# Editing a nanobody against a GntR family regulator

The target is a GntR family transcriptional regulator from Actinomycetes.

Target sequence: MFDDTRPIFLQLADRVANDVLRGVYEEEQQVPSTNELAAYLRINPATAGKALNRLVDAGVLYKKRGIGMFVSTGAKALIADERQQAFVDRYVVPLIAEAGTLGLSTPDIVRLIEQKAKESAQ

Starting nanobody, numbered sequentially along the chain: QVQLQESGGGLVQAGGSLRLSCAASGSISSTNLMGWYRQAPGKEREFVAGIFSLGNTAYADSVKGRFTISRDNAKNTVYLQMNSLKPEDTAVYYCAVKNINLLSDDDDDDLFKIYWGQGTQVTVSS

The predicted pose of the binder on its target:
Amino acid sequence: MFDDTRPIFLQLADRVANDVLRGVYEEEQQVPSTNELAAYLRINPATAGKALNRLVDAGVLYKKRGIGMFVSTGAKALIADERQQAFVDRYVVPLIAEAGTLGLSTPDIVRLIEQKAKESAQ
Amino acid sequence: QVQLQESGGGLVQAGGSLRLSCAASGSISSTNLMGWYRQAPGKEREFVAGIFSLGNTAYADSVKGRFTISRDNAKNTVYLQMNSLKPEDTAVYYCAVKNINLLSDDDDDDLFKIYWGQGTQVTVSS
């Protein structure tokens, strides 16, 4: 299901990338065609095409002429690295900045993380 | 602009080893791939190995177990250790740096920009 806060082609690109990261599509596996995705998701084929072409440009997918699109070798590592960098930017950088204003050292931060991680484990 | 300087190619007998290096200068996105591609005569350029900014690696199946990629972020340098070389490894090896901004909401031309080195010849004699 797509929301209206972002263009549909970006949301679709994210979903396909997530499927690659989770192993739904293995590296070198053929992914559904533009028309198959458009029909399944009930979206405009041009929108599905834009999403898949973005993934080709990023190096997540590659085209075999006359056959279709396939997951690139290295696609999992590419997506994992970008998601880890986003995690660092969204959570770790602000954490370090706030800790600095509170006088917490890096060892203090690590201790707190370890403590809270234990509390979250059932 | 990113400038790439490769070194370490040459002629080696089958079973031998070579180490390629590539130093990058200029502006690189925070999420990036540094790595190696190769092109044999009459063939398309193919991915060999890559290492991402946080250390995730990828290898082509044909080189797994024989090649090891590493990076020194302080020097912006990537290394490819090539062991157990075979004649089919003969190619021009290109260093590459690729911007990766897949999660960006932008549609900018530079989101996935690739910068290429000049290439270094690796020749493996039988």

None of these nanobodies has been made or assayed, so every structure and outcome here is a computed prediction.

## Step 1: Leu54Trp and Asp107Glu

With Leu54Trp in CDR2 and Asp107Glu in CDR3, the design scores far below the starting nanobody, which remains the baseline. In the baseline, Leu54 lies against Asp81, Gln84 and Gln85 of a target helix and hydrogen-bonds to Asp81 through its backbone, while Asp107 forms a salt bridge with target Lys50.

The variant cannot be placed reliably on the target, so we have no new contacts to read. Tryptophan is much bulkier than leucine, and glutamate holds its charge one carbon farther out than aspartate. Either change could upset the fit.

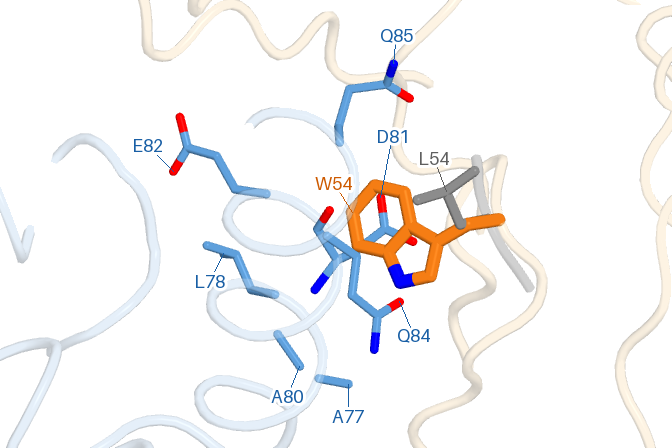
Leu54Trp, laid onto the baseline's pose near target Asp81, Gln84 and Gln85, with the old side chain gray, the new one orange and target residues blue. Dashes in these pictures mark polar contacts in a single prediction; the discussion ignores those that don't recur across predictions.

## Step 2: Phe52Thr and Tyr59Arg

Phe52Thr and Tyr59Arg, both in CDR2, together score far below the baseline and are dropped. The ring of Phe52 covers target Ala77, Leu78 and Asp81, a partly hydrophobic patch, whereas Tyr59 only grazes target Thr73.

No trustworthy complex emerges. Threonine would probably leave much of that patch uncovered, but the arginine brings a new charge at the same time, and the two effects cannot be separated.

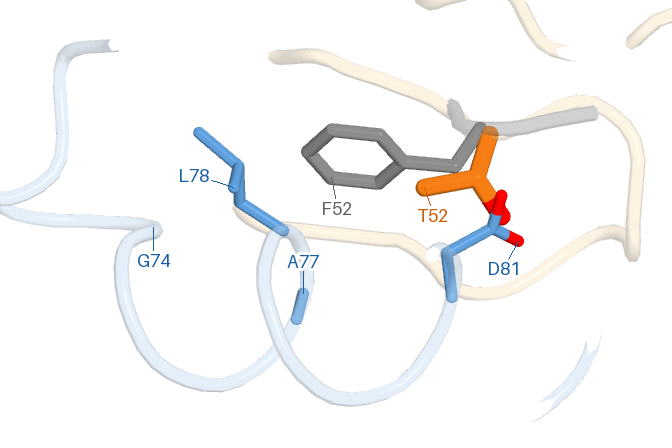
Phe52Thr, overlaid on the baseline's pose beside target Ala77, Leu78 and Asp81.

## Step 3: Ser53Ala

Ser53Ala, in CDR2, scores above the baseline and takes its place. Ser53 hydrogen-bonds to target Asp81 through both its backbone and its side chain. Alanine has no hydroxyl, and in this model it makes only glancing contact with Asp81.

The contacts do not explain the gain. One possibility is that the hydroxyl's bond does little more than replace a bond to water, and so is cheap to give up.

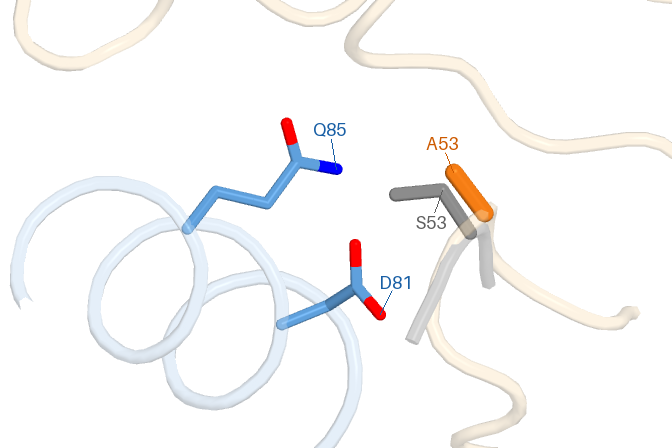
Ser53Ala, with target Asp81 and Gln85.

## Step 4: Tyr59Arg and Phe112Trp

Pairing Tyr59Arg in CDR2 with Phe112Trp in CDR3 gives a design that scores far below the baseline, and neither edit is kept. Tyr59 sits at the fringe, by target Thr73. Phe112 is more engaged, resting against target Arg54, Asp57 and Ala58.

The variant's position on the target is uncertain, and the larger indole may not fit where the phenyl ring does. Arg59 is also suspect, being common to this step and step 2, although each time it comes with an edit to a well-seated phenylalanine.

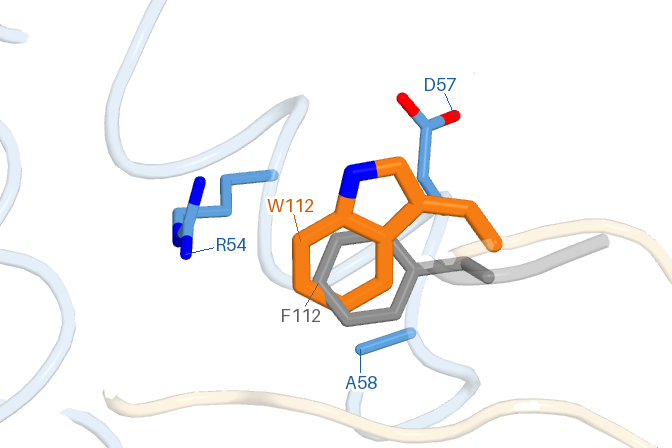
Phe112Trp, with target Arg54, Asp57 and Ala58.

## Step 5: Asn56Arg and Ser104Glu

The combination of Asn56Arg in CDR2 and Ser104Glu in CDR3 scores far below the baseline and is discarded. Asn56 fits against target Ala77 and Asp81 and hydrogen-bonds to Asp81 and Gln84. Ser104 uses its backbone to bond with target Arg54.

On charge alone both edits look attractive, putting arginine near an aspartate and glutamate near an arginine. Yet the prediction finds no convincing way to dock the variant. One or both long side chains may be too much for a site that a short one already reaches.

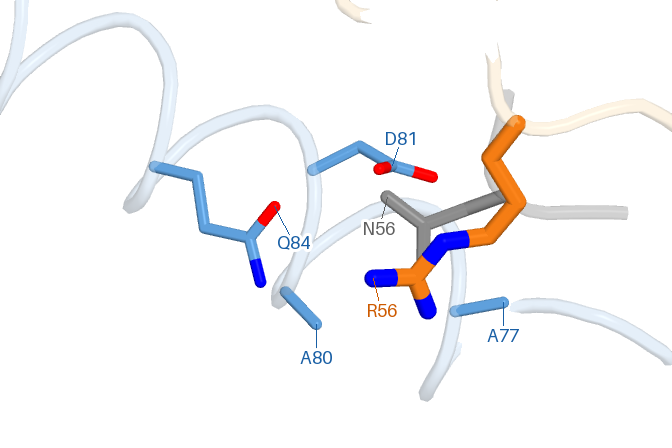
Asn56Arg, with target Ala77, Asp81 and Gln84.

## Step 6: Ser30Arg

Ser30Arg, in CDR1, scores about level with the baseline, which stays as it is. Ser30 just brushes target Gln85. Arginine reaches farther along the helix to form a salt bridge with target Asp89, and its backbone hydrogen-bonds to Gln85.

Why these additions bring no gain is unclear. A salt bridge at the edge of an interface often yields little once the costs of shedding water and ordering a flexible side chain are paid.

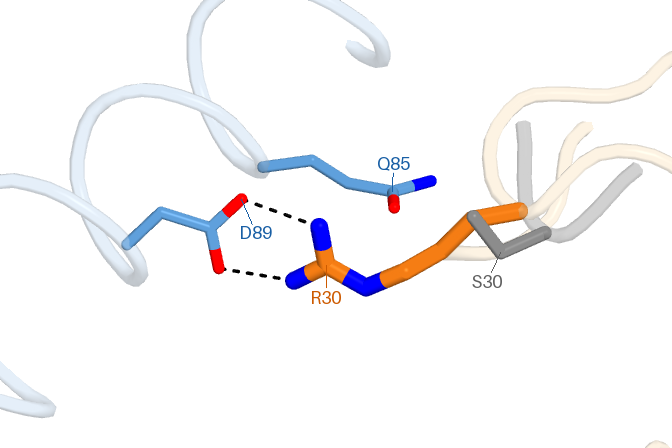
Ser30Arg, with target Gln85 and Asp89.

## Step 7: Leu54Thr and Gly55Tyr

Two adjacent CDR2 edits, Leu54Thr and Gly55Tyr, score far below the baseline and go no further. Leu54 spans target Asp81, Gln84 and Gln85, while Gly55 has only a faint contact with Asp81.

The variant has no dependable binding geometry. Threonine is shorter and more polar than leucine and may cover the helix poorly. Glycine permits backbone angles that tyrosine disfavors, so the shape of the loop could also be at stake.

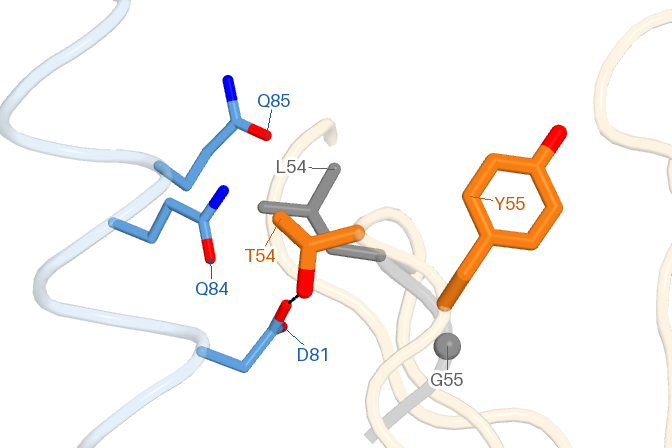
Leu54Thr and Gly55Tyr, with target Asp81, Gln84 and Gln85.

## Step 8: Phe52Tyr and Asp105Glu

With Phe52Tyr in CDR2 and Asp105Glu in CDR3, the nanobody scores far below the baseline, so both are set aside. Phe52 lies over target Ala77, Leu78 and Asp81. Asp105 makes a salt bridge with target Arg6 and leans against target Leu10.

The pair adds only a hydroxyl and a methylene, yet the complex can no longer be modelled with confidence. At least one of these sites may be sensitive to exact shape, though we cannot tell which.

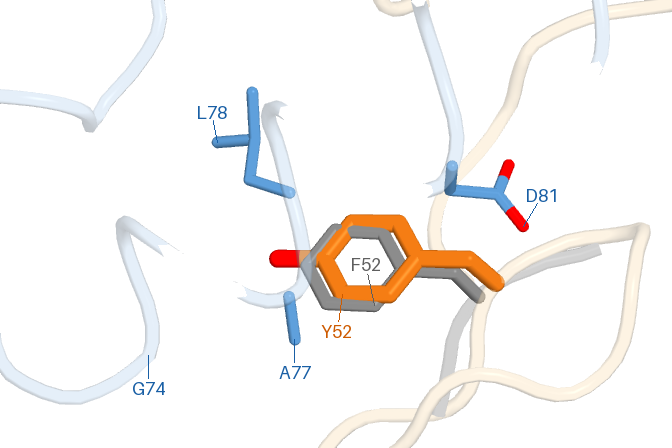
Phe52Tyr, with target Gly74, Ala77, Leu78 and Asp81.

## Step 9: Leu54Phe

On its own, Leu54Phe in CDR2 scores much the same as the baseline and is not adopted. Phenylalanine preserves the backbone hydrogen bond to target Asp81 and the contacts with Asp81, Gln84 and Gln85, and it extends to target Val88.

The position evidently has room for a ring, but touching more of the target does not by itself improve predicted binding.

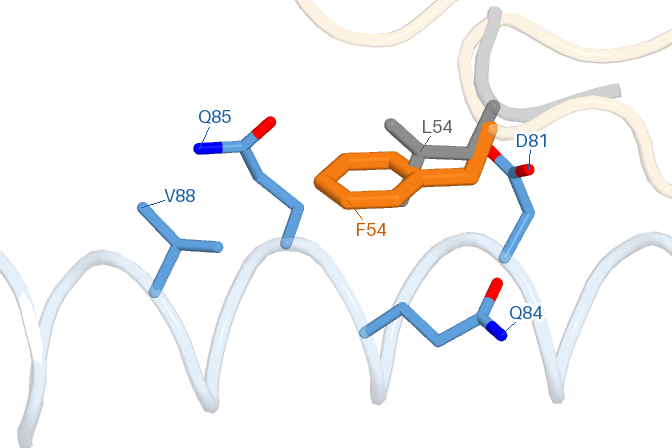
Leu54Phe, with target Asp81, Gln84, Gln85 and Val88.

## Step 10: Leu54Met and Asn56Val

Leu54Met together with Asn56Val, both in CDR2, scores far below the baseline, and the pair is rejected. In the baseline, both residues meet target Asp81 and Gln84, Leu54 mainly by packing and Asn56 with hydrogen bonds from its amide.

The variant yields no reliable placement. Methionine keeps the hydrophobic character of leucine, whereas valine cannot make the amide's bonds. That makes valine the likelier cause on chemical grounds, though this step alone cannot show it.

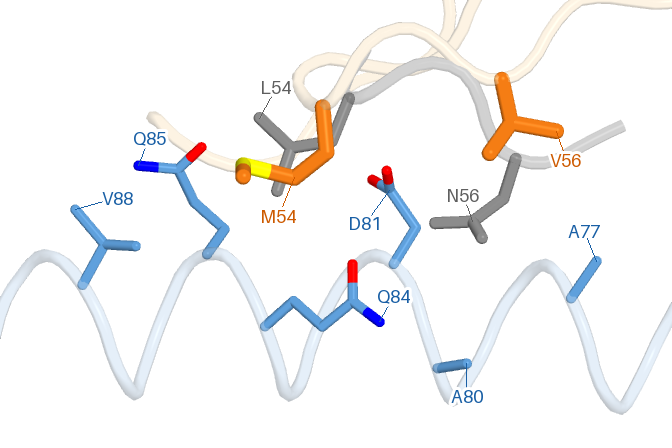
Leu54Met and Asn56Val, with target Ala77, Asp81, Gln84 and Gln85.

## Step 11: Leu54Met

Leu54Met alone scores above the baseline, and the design carrying Ala53 and Met54 becomes the new one. Methionine has the same partners as leucine, bonding to target Asp81 through its backbone and lying along Asp81, Gln84 and Gln85.

Unchanged contacts do not account for the gain, but a flexible, unbranched chain may follow the helix surface more closely than leucine or phenylalanine does. The result also points to Asn56Val, alone or in combination with methionine, as the trouble in step 10.

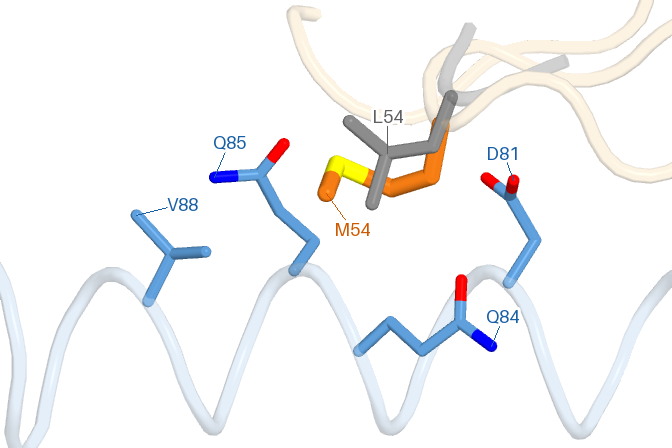
Leu54Met, with target Asp81, Gln84, Gln85 and Val88.

## Step 12: Ser30Arg and Thr31Ser

In CDR1, Ser30Arg and Thr31Ser together score above the baseline, and both are carried forward. Beforehand, Ser30 only skims target Gln85, and Thr31 skims target Glu82 and Gln85. Now Arg30 lies against Gln85, hydrogen-bonds to it and forms a salt bridge with target Asp89, while Ser31 hydrogen-bonds to Glu82.

Removing threonine's methyl group may let the hydroxyl turn toward the glutamate. Still, serine cannot take sole credit. Arg30 made no difference in step 6, but that baseline lacked Met54, and Thr31Ser has not been tried alone.

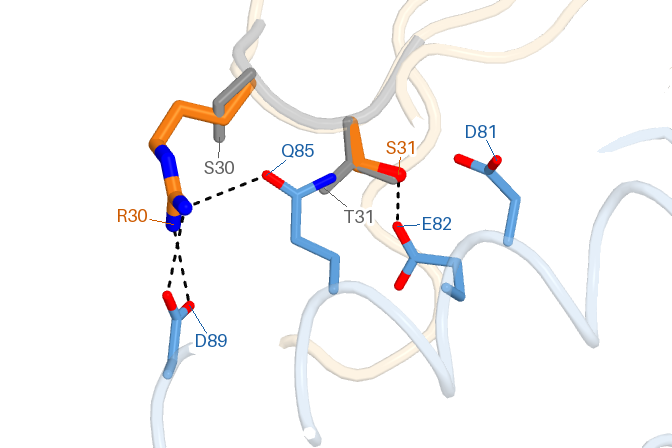
Ser30Arg and Thr31Ser, with target Glu82, Gln85 and Asp89.

## Step 13: Asn101Tyr

Asn101Tyr, in CDR3, scores below the baseline and is not retained. Asparagine and tyrosine alike make only marginal contact with target Arg54 and Glu82, so the ring adds nothing locally.

The losses appear elsewhere. The binder's Arg30 stops packing against target Gln85, Ser31 loses its hydrogen bond to target Glu82, and Lys98 no longer rests on target Ala58. The bulkier residue may be nudging the surrounding loops out of position.

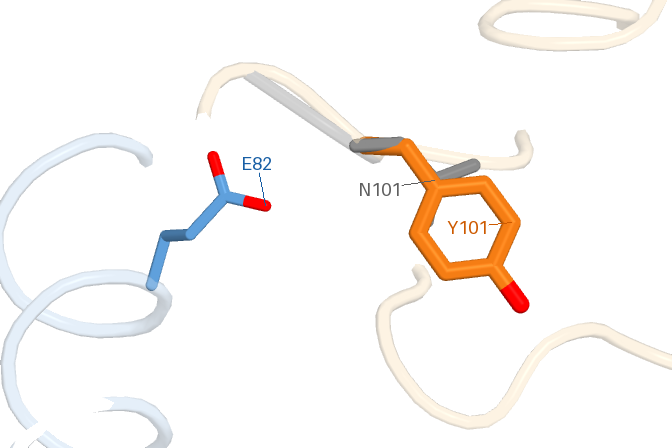
Asn101Tyr, with target Glu82.

## Step 14: Asn56Ser

The CDR2 edit Asn56Ser scores below the baseline, so asparagine stays. Where Asn56 touches target Ala77 and Asp81 and hydrogen-bonds to Asp81 and Gln84, serine holds no consistent contact at all. It is polar, but apparently too short.

The rest of the interface shifts too. The binder's Ser31 trades its hydrogen bond to target Glu82 for simple packing, Leu102 loses its packing against Glu82 and picks up target Ala58, and framework Phe47 leaves target Thr73. Taken with the arginine and valine variants, this suggests that position 56 needs both the length and the polarity of asparagine.

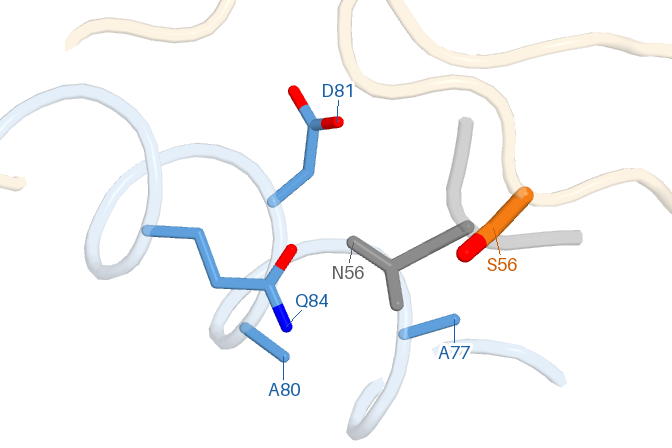
Asn56Ser, with target Ala77, Asp81 and Gln84.

## Step 15: Leu102Ile and Leu103Ile

Leu102Ile and Leu103Ile, in CDR3, score far below the baseline, and the leucines are kept. Both leucines lie against target Glu82 and hydrogen-bond to it through their backbones, with Leu102 also bonding to target Arg54. Ile102 keeps its bonds and adds contacts with target Val60 and Leu78. Ile103, however, loses Glu82 altogether and sits against target Asp14.

Farther off, the binder's Gly55 gains a backbone bond to target Asp81 and Lys98 bonds to the backbone of target Ala58, but Ser31 loses its bond to Glu82 and Ile100 its packing there. Isoleucine branches next to the backbone, which may reshape the loop and loosen its hold around Glu82. Neither edit is tested separately.

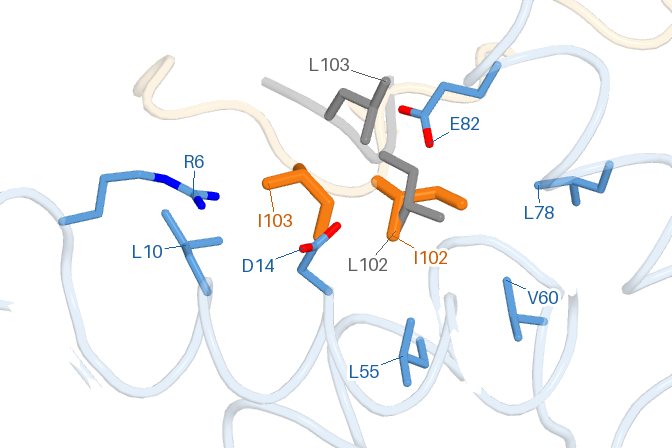
Leu102Ile and Leu103Ile, with target Asp14, Val60, Leu78 and Glu82.

## Step 16: Ala53His

Ala53His, in CDR2, scores about even with the baseline and is not taken up. In the current baseline, Ala53 hydrogen-bonds to target Asp81 through its backbone. Histidine does the same, and its ring finds no additional partner. The position seems to contribute through its main chain and to tolerate a larger side chain without benefiting from it.

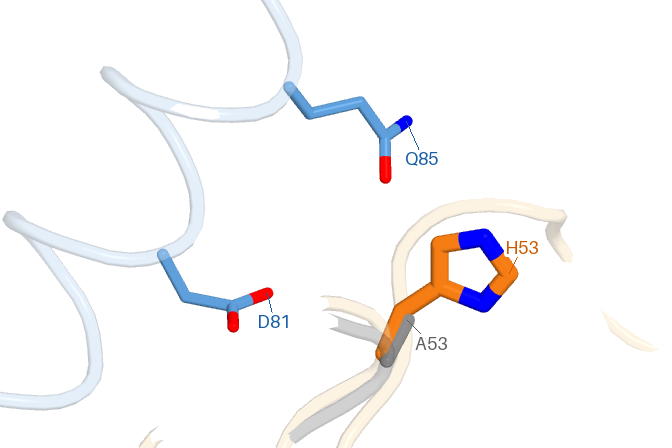
Ala53His, with target Asp81 and Gln85.

## The resulting design

The best design carries Ser30Arg, Thr31Ser, Ser53Ala and Leu54Met. It scores far above the starting nanobody, and its interface is predicted with confidence.

Its sequence is: QVQLQESGGGLVQAGGSLRLSCAASGSISRSNLMGWYRQAPGKEREFVAGIFAMGNTAYADSVKGRFTISRDNAKNTVYLQMNSLKPEDTAVYYCAVKNINLLSDDDDDDLFKIYWGQGTQVTVSS

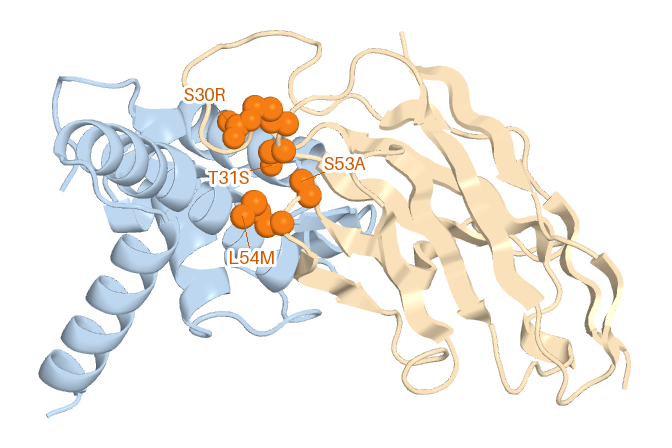
The whole final complex, with the target pale blue, the binder pale orange and the side chains that differ from the start as orange spheres.

## What this target wants from a binder

The predictions favor a close fit along the target helix from Ala77 to Asp89, centered on Asp81 and Glu82. In the binder's CDR2, that means phenylalanine at 52 over the target's Ala77 and Leu78, backbone bonds from 53 and 54 to Asp81, and asparagine at 56 bridging Asp81 and Gln84. Alanine is enough at 53. Position 54 suits a hydrophobic side chain, with methionine ahead of leucine and phenylalanine. In CDR1, the favored pair is arginine at 30, reaching target Gln85 and Asp89, and serine at 31, bonding to Glu82.

In CDR3, the models favor keeping Ile100 against target Leu78 and Glu82, and the leucines at 102 and 103, whose backbones bond to Glu82. The backbones of binder residues 102 and 104 engage target Arg54, and Asp105 pairs with target Arg6. The binder's Lys98 and Phe112 cover the target's Asp57 and Ala58, while framework Phe47 rests on target Thr73.

The predictions argue against shortening Asn56, putting tyrosine at 101 or changing both CDR3 leucines to isoleucine. They also discourage paired edits that disturb Phe52, Asn56 or Phe112, although those results do not fix the blame on one residue. Added bulk and extra contacts are not reliably rewarded, and the models prefer small adjustments that preserve the bonding around the target's Asp81 and Glu82.